# Minibinder variants against transcription factor Pcc1

The target is transcription factor Pcc1 from Methanomicrobiales.

Target sequence: MSSPLRMPYEAVFEFKTPMAVRIFESVVPESEDMGRSFASVKLEGENRISLFVQAEDVSALRAALNTWLRLINIADEMQEVVNP

Starting binder sequence: SQKEILAEQIEGLRKIAAELRKQARKVKDPDDFEYLAMKLRIFAATAAVLIREALEAGVEVTEEEMKFLEKIIKMADEWEKEVKKRAAEKAAQQ

This is the structural model for those sequences.
Amino acid sequence: MSSPLRMPYEAVFEFKTPMAVRIFESVVPESEDMGRSFASVKLEGENRISLFVQAEDVSALRAALNTWLRLINIADEMQEVVNP
Amino acid sequence: SQKEILAEQIEGLRKIAAELRKQARKVKDPDDFEYLAMKLRIFAATAAVLIREALEAGVEVTEEEMKFLEKIIKMADEWEKEVKKRAAEKAAQQ
């Protein structure tokens, strides 16, 4: 499961939101191997999303985080549009 | 009503999609275009989730709402191909 020697850099972010289910469903299709990094999202209950990222170096970690935090932010902003 | 809520949600997505198209016509930087394509993909996924939830709840989904979903998914697919094309062109210039 874990690959610490290959991808020793990692980060975990948690997002608490009442819209967690919809945000999760809208970003989960993007959960794919990125070569130098790996990212996954997990829905924890109805109100929490956890993002886990692993990467082989700091540069790859930063790139993966930038991508995923942008995706989650877009999905979160979209909930304000669709929840009038 | 749930039908009215869905209609408002789709209308909000329609307005945002129109704005994204306007922005995409102006953008020259491939990285900025990729960001817009990411937004469009999330908007398409959100529309799909809303429509699926509506169908599971027995809420009527109009033909116009289904056509919008088809259109935004197709457009998201097209923009992703364009991202790859622009990335390849940039790499060839280096």

All structures and outcomes described here are computed predictions, and none has been verified by measurement.

1. The starting binder serves as the first reference. The swap A45→N replaces an alanine in its helix 2 that rests against target S26. Checked in silico, it looks like a large upgrade. N45 hydrogen-bonds to the backbone of target S26 and to E30, and packs against S26 and P29. Nearby, binder R41 now touches target E30, and binder T46 hydrogen-bonds to target S26. The neutral amide probably reaches polar partners that a methyl group cannot use. This variant becomes the reference.

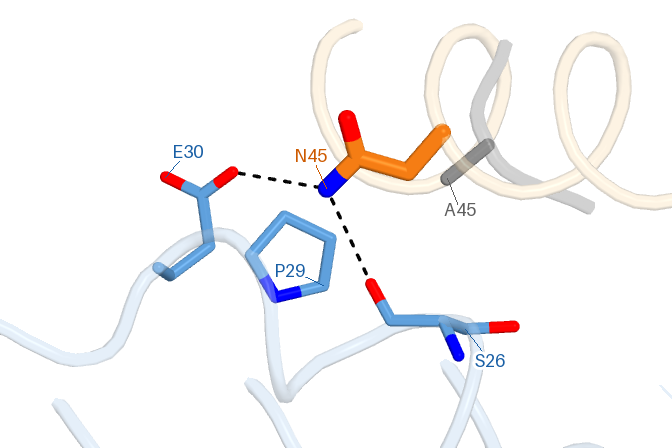
A45→N beside target S26, P29 and E30, with the old side chain in gray, the new one in orange and target residues in blue. Dashes in these pictures mark polar contacts in a single prediction; the description keeps to bonds found in a majority of the models.

2. This variant combines G12→K in helix 1 with T46→L in helix 2. G12 only grazes target V81, while T46 hydrogen-bonds to target S26 and touches M78. The resulting interface is predicted to be better than that of the reference. K12 lies against target V81, and L46 gives up the hydrogen bond but contacts target R22, M78 and V82. Added nonpolar packing may explain the gain, though neither swap is tested alone. Both are carried forward.

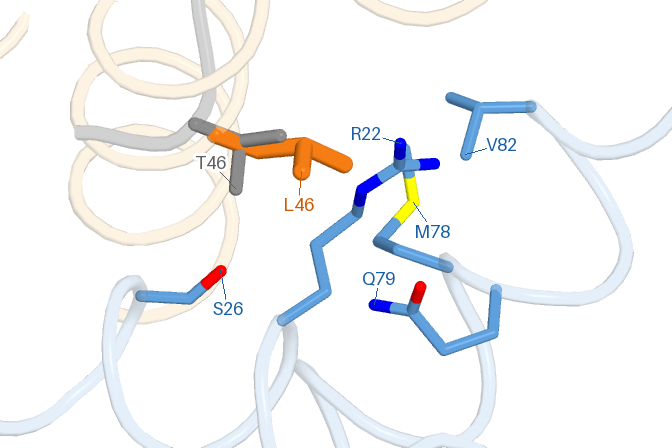
T46→L with target R22, S26, M78, Q79 and V82.

3. F43→Y adds a hydroxyl to a helix 2 ring that sits against target M78. Carrying it, the binder is predicted to bind much like the reference. Y43 keeps the M78 contact, while binder Q9 stops packing against target V82. The hydroxyl finds no partner on the target, which may be why it adds nothing. The reference keeps F43.

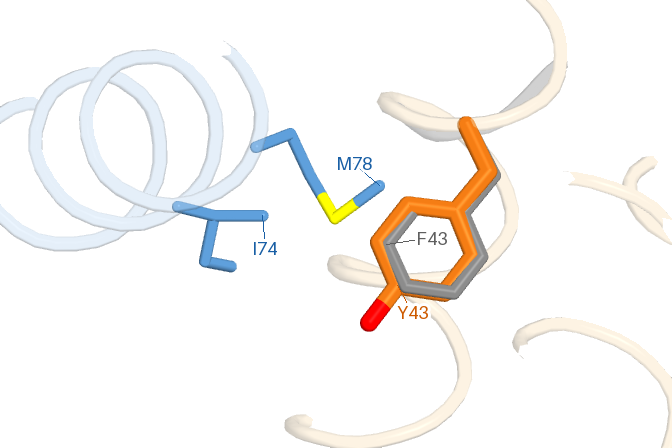
F43→Y near target I74 and M78.

4. N45→E replaces the asparagine that hydrogen-bonds to target E30 and the backbone of S26. When the swap is modeled, the complex is strongly destabilized. E45 still touches target S26 and P29, but makes neither hydrogen bond and puts a negative charge near E30. Lost bonds and charge repulsion are the likely causes, and N45 stays.

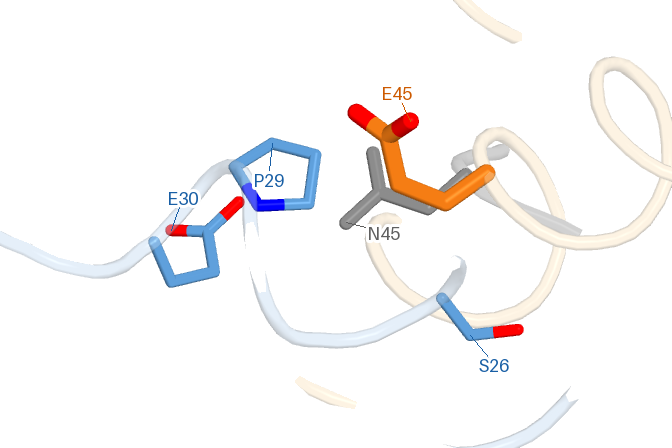
N45→E with target S26, P29 and E30.

5. M38→I and V49→N are made together in helix 2. M38 lies against target T67, R70 and L71, and V49 against target E25. Should the pair be adopted, the target is expected to be held far more weakly. The variant cannot be placed reliably on the target, so there are no new contacts to explain the loss or to assign it to either swap. Neither is kept.

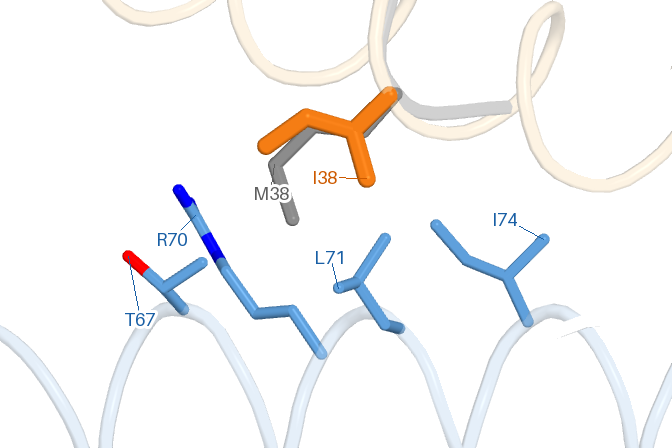
M38→I, with the variant laid onto the reference's pose, beside target T67, R70, L71 and I74.

6. This variant pairs Y35→Q with F43→W, both in helix 2. Y35 contacts target R70 and I74, and F43 contacts target M78. In silico, the pair looks like a downgrade. Q35 has no lasting contact with the target, whereas W43 touches target M78 and V81. Binder I42 gains target M78, and binder M38 loses target T67. Removing the tyrosine's broad packing surface is a plausible cause, but the bulky tryptophan could also contribute. The reference is unchanged.

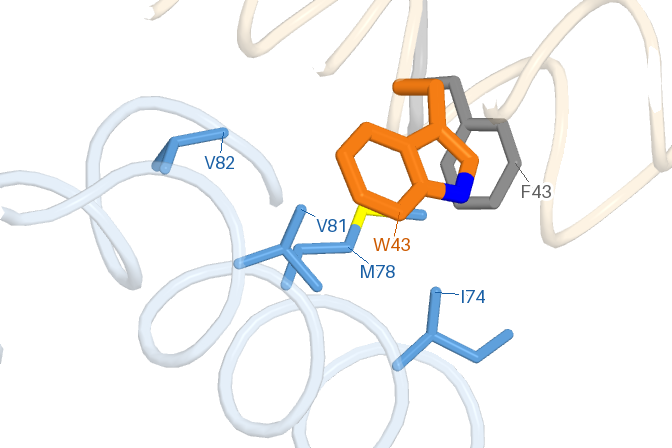
F43→W with target I74, M78, V81 and V82.

7. M38→F puts an aromatic ring in place of the methionine that spans target T67, R70 and L71. The modeled interface is likely worse than that of the reference. F38 retains T67 and L71 but no longer reaches R70. A flexible, unbranched chain probably follows this surface better than a rigid ring does, even though both are hydrophobic. M38 is retained.

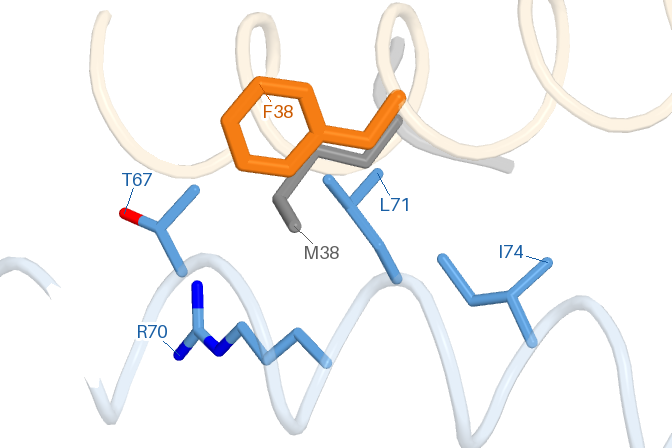
M38→F beside target T67, R70, L71 and I74.

8. M38→W and V49→L enlarge two side chains, the first touching target T67, R70 and L71 and the second target E25. With both, the binder is predicted to bind far worse than the reference. W38 contacts only target T67 and L71, and L49 contacts target R22 and E25. Binder N45 loses its hydrogen bond to target E30, although binder E53 also no longer sits near the like charge of target E25. The extra bulk may shift helix 2, but the two effects cannot be separated. Both swaps are dropped.

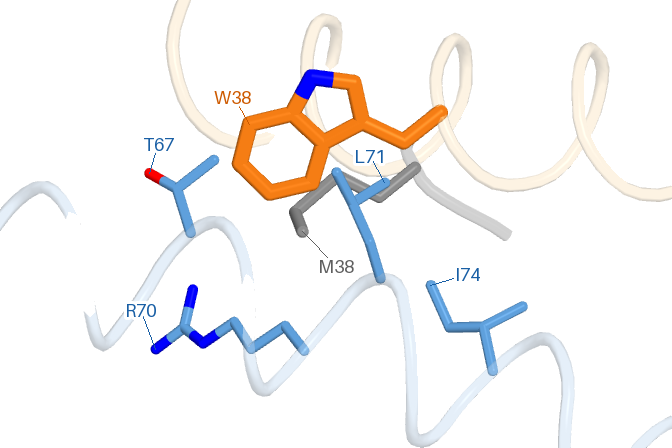
M38→W with target T67, R70, L71 and I74.

9. L50→W replaces a helix 2 leucine that touches target R22. In the model, this destabilizes the complex. W50 lies against target V82 instead, and binder L46 gains target S26. Meanwhile, binder Q9 and L13 both lose their packing against V82, and Q9 also loses its hydrogen bond to that residue's backbone. The indole appears to crowd helix 1 away from a site it already covers. L50 stays.

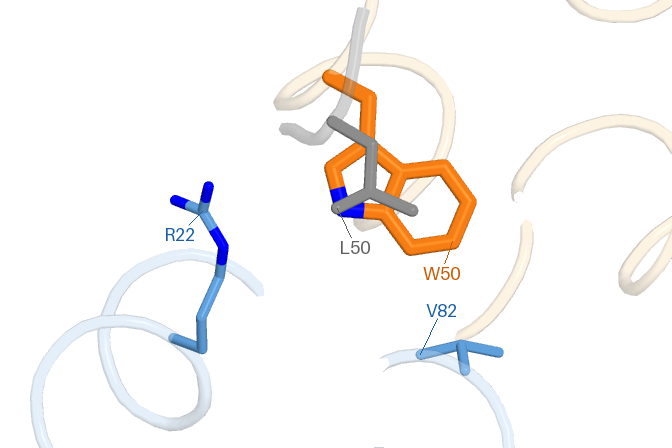
L50→W near target R22 and V82.

10. V49→K introduces a positive charge where valine rests against target E25. Should it be adopted, the predicted hold on the target is much weaker. K49 packs against E25 and forms a salt bridge with it, but binder R52 loses its own bridge to the same glutamate. The lysine thus seems to compete for an existing partner, with no net gain in charge pairs, though that may not explain the full size of the drop. The reference keeps V49.

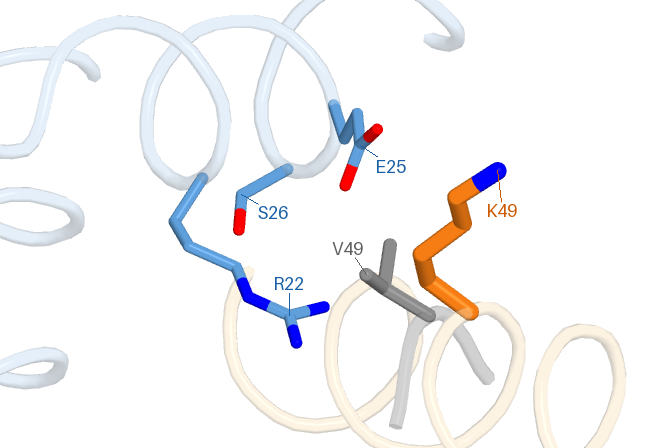
V49→K with target R22, E25 and S26.

11. A48→L enlarges a helix 2 alanine that has no consistent contact with the target. Checked computationally, it looks like a wash. L48 makes no lasting contact either, so its extra hydrophobic surface presumably has nothing on the target to cover. The swap is not carried forward.

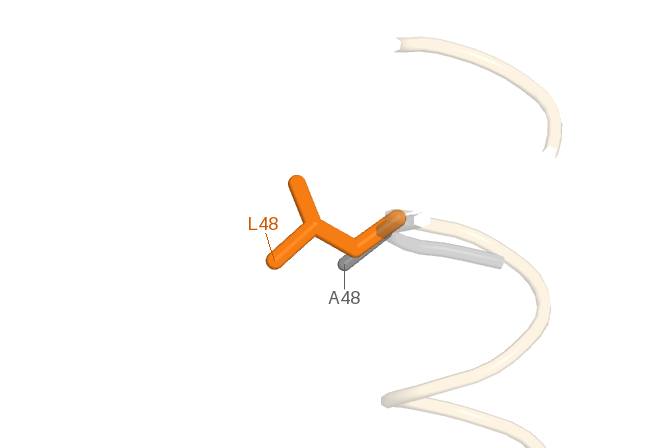
A48→L, with no target residue close enough to be drawn.

12. K39→E reverses the charge of a helix 2 lysine that lies against target I74. The predicted interface is far worse than that of the reference. No reliable bound arrangement emerges, so contacts cannot show why. Glutamate offers a shorter nonpolar stretch than lysine, and its negative charge may suit this site poorly, but both ideas are conjecture. K39 stays.

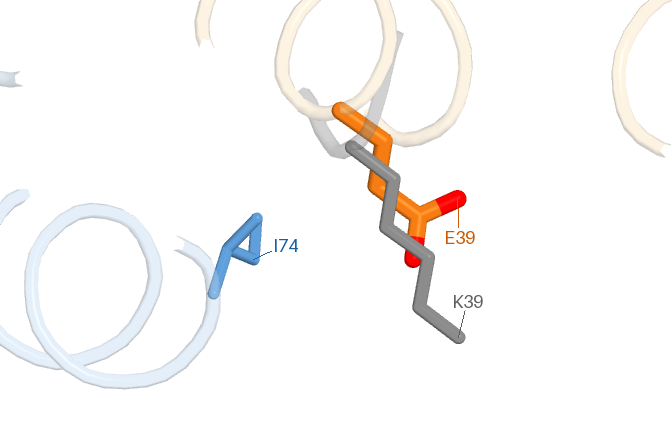
K39→E beside target I74.

13. F43→D exchanges the ring touching target M78 for a short acidic side chain. Carrying this swap, the binder is expected to bind about as well as the reference. D43 still touches M78. Binder Q9 moves its hydrogen bond from the backbone of target V82 to N83, while binder K12 gains target V82 and binder L13 gains target M78. Tolerance of so different a residue suggests that the ring contributes little. The reference is unchanged.

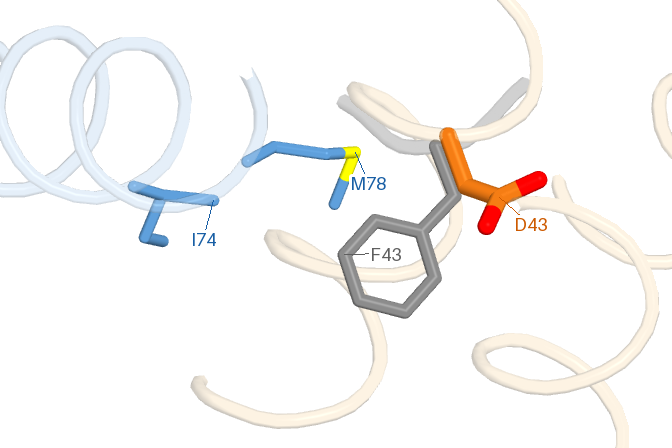
F43→D near target I74 and M78.

14. This variant joins L13→Y in helix 1 with V49→M in helix 2. L13 contacts target V82, and V49 contacts target E25. When the pair is modeled, the stability of the complex is essentially unaffected. Y13 keeps V82, and M49 spreads over target R22, E25 and S26. Binder I16 gains target V82, binder M38 gains target I74, and binder Y35 hydrogen-bonds to target E77 while leaving R70. Binder Q9 loses both its contacts with target V82. Gains and losses may cancel, and neither swap is kept.

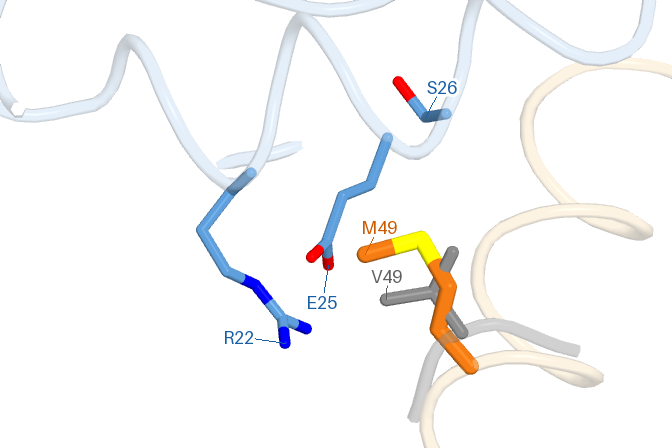
V49→M with target R22, E25 and S26.

15. V49→N is now made alone, replacing the valine against target E25. Should it be adopted, the target is predicted to be held more weakly. N49 touches E25 and hydrogen-bonds to its backbone, and binder Q9 switches its hydrogen bond from target V82 to N83. The added bond may not repay the cost of taking an amide out of water. The loss is smaller than in variant 5, which suggests that M38→I adds harm there. V49 stays.

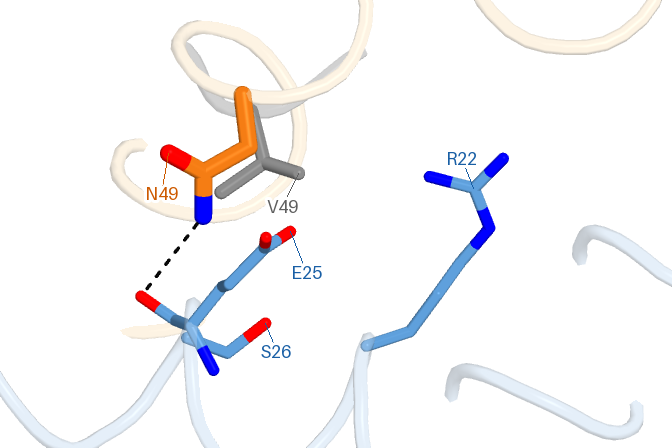
V49→N beside target R22, E25 and S26.

16. F43→A trims the side chain that rests against target M78 to a methyl group. In silico, this looks like an upgrade. A43 still touches M78. Binder K12 gains target V82, binder L13 gains target M78, and binder Q9 hydrogen-bonds to target N83 in place of the V82 backbone. The same shifts accompany F43→D, so contacts alone do not explain the gain. A small residue may let helix 1 settle, with alanine avoiding the cost of a charge beside M78. The swap is carried forward.

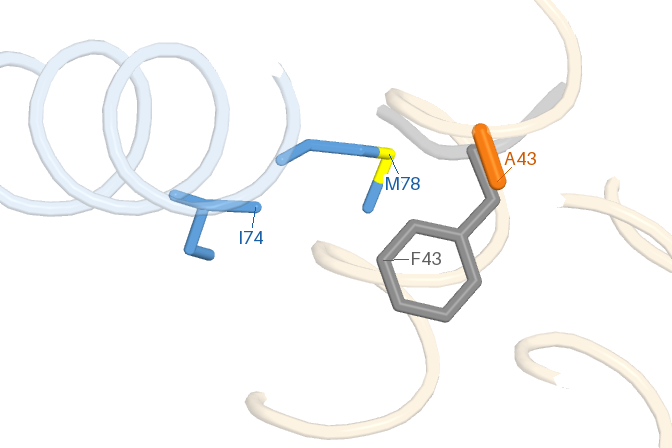
F43→A near target I74 and M78.

The best design overall is variant 16, which carries G12→K, F43→A, N at position 45 from A45→N, and T46→L. It is predicted to bind far better than the starting binder.

Final binder sequence: SQKEILAEQIEKLRKIAAELRKQARKVKDPDDFEYLAMKLRIAANLAAVLIREALEAGVEVTEEEMKFLEKIIKMADEWEKEVKKRAAEKAAQQ

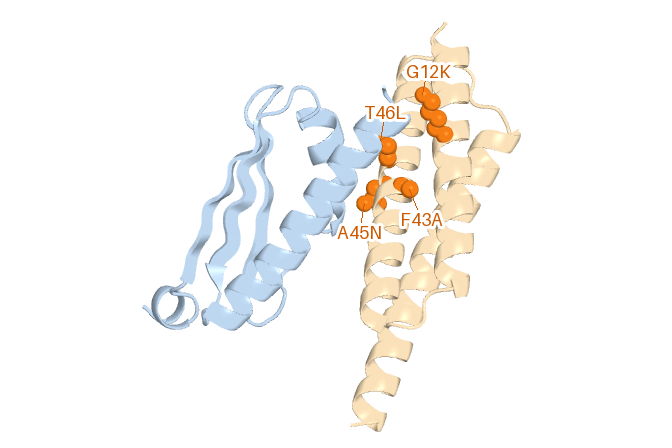
The final complex, with the target in pale blue, the binder in pale orange and the side chains that differ from the start as orange spheres.

The predictions favor a binder whose helix 2 meets both a polar and a hydrophobic part of Pcc1. At the polar part, the clearest preference is for a neutral amide, N45, bonding to target S26 and E30. Position 49 favors a nonpolar side chain such as valine beside target E25, with methionine tolerated in one pairing, and binder E53 forms a salt bridge with target R22.

At the hydrophobic part, binder I42, which is never varied, contacts target L71, I74, A75 and M78 and also reaches S26 and V27. The predictions favor keeping flexible M38 and long, positive K39 against target R70, L71 and I74, probably along with aromatic Y35. Position 43 tolerates several side chains but does best with alanine. Binder K12 and L46, supported only as a pair, join Q9, L13 and I16 in covering target M78, V81 and V82.

The predictions disfavor glutamate at binder positions 39 and 45, lysine or asparagine at 49, tryptophan at 50, and a ring, or probably a branched side chain, at 38. They also give little reason to add a contact that only displaces one the binder already makes.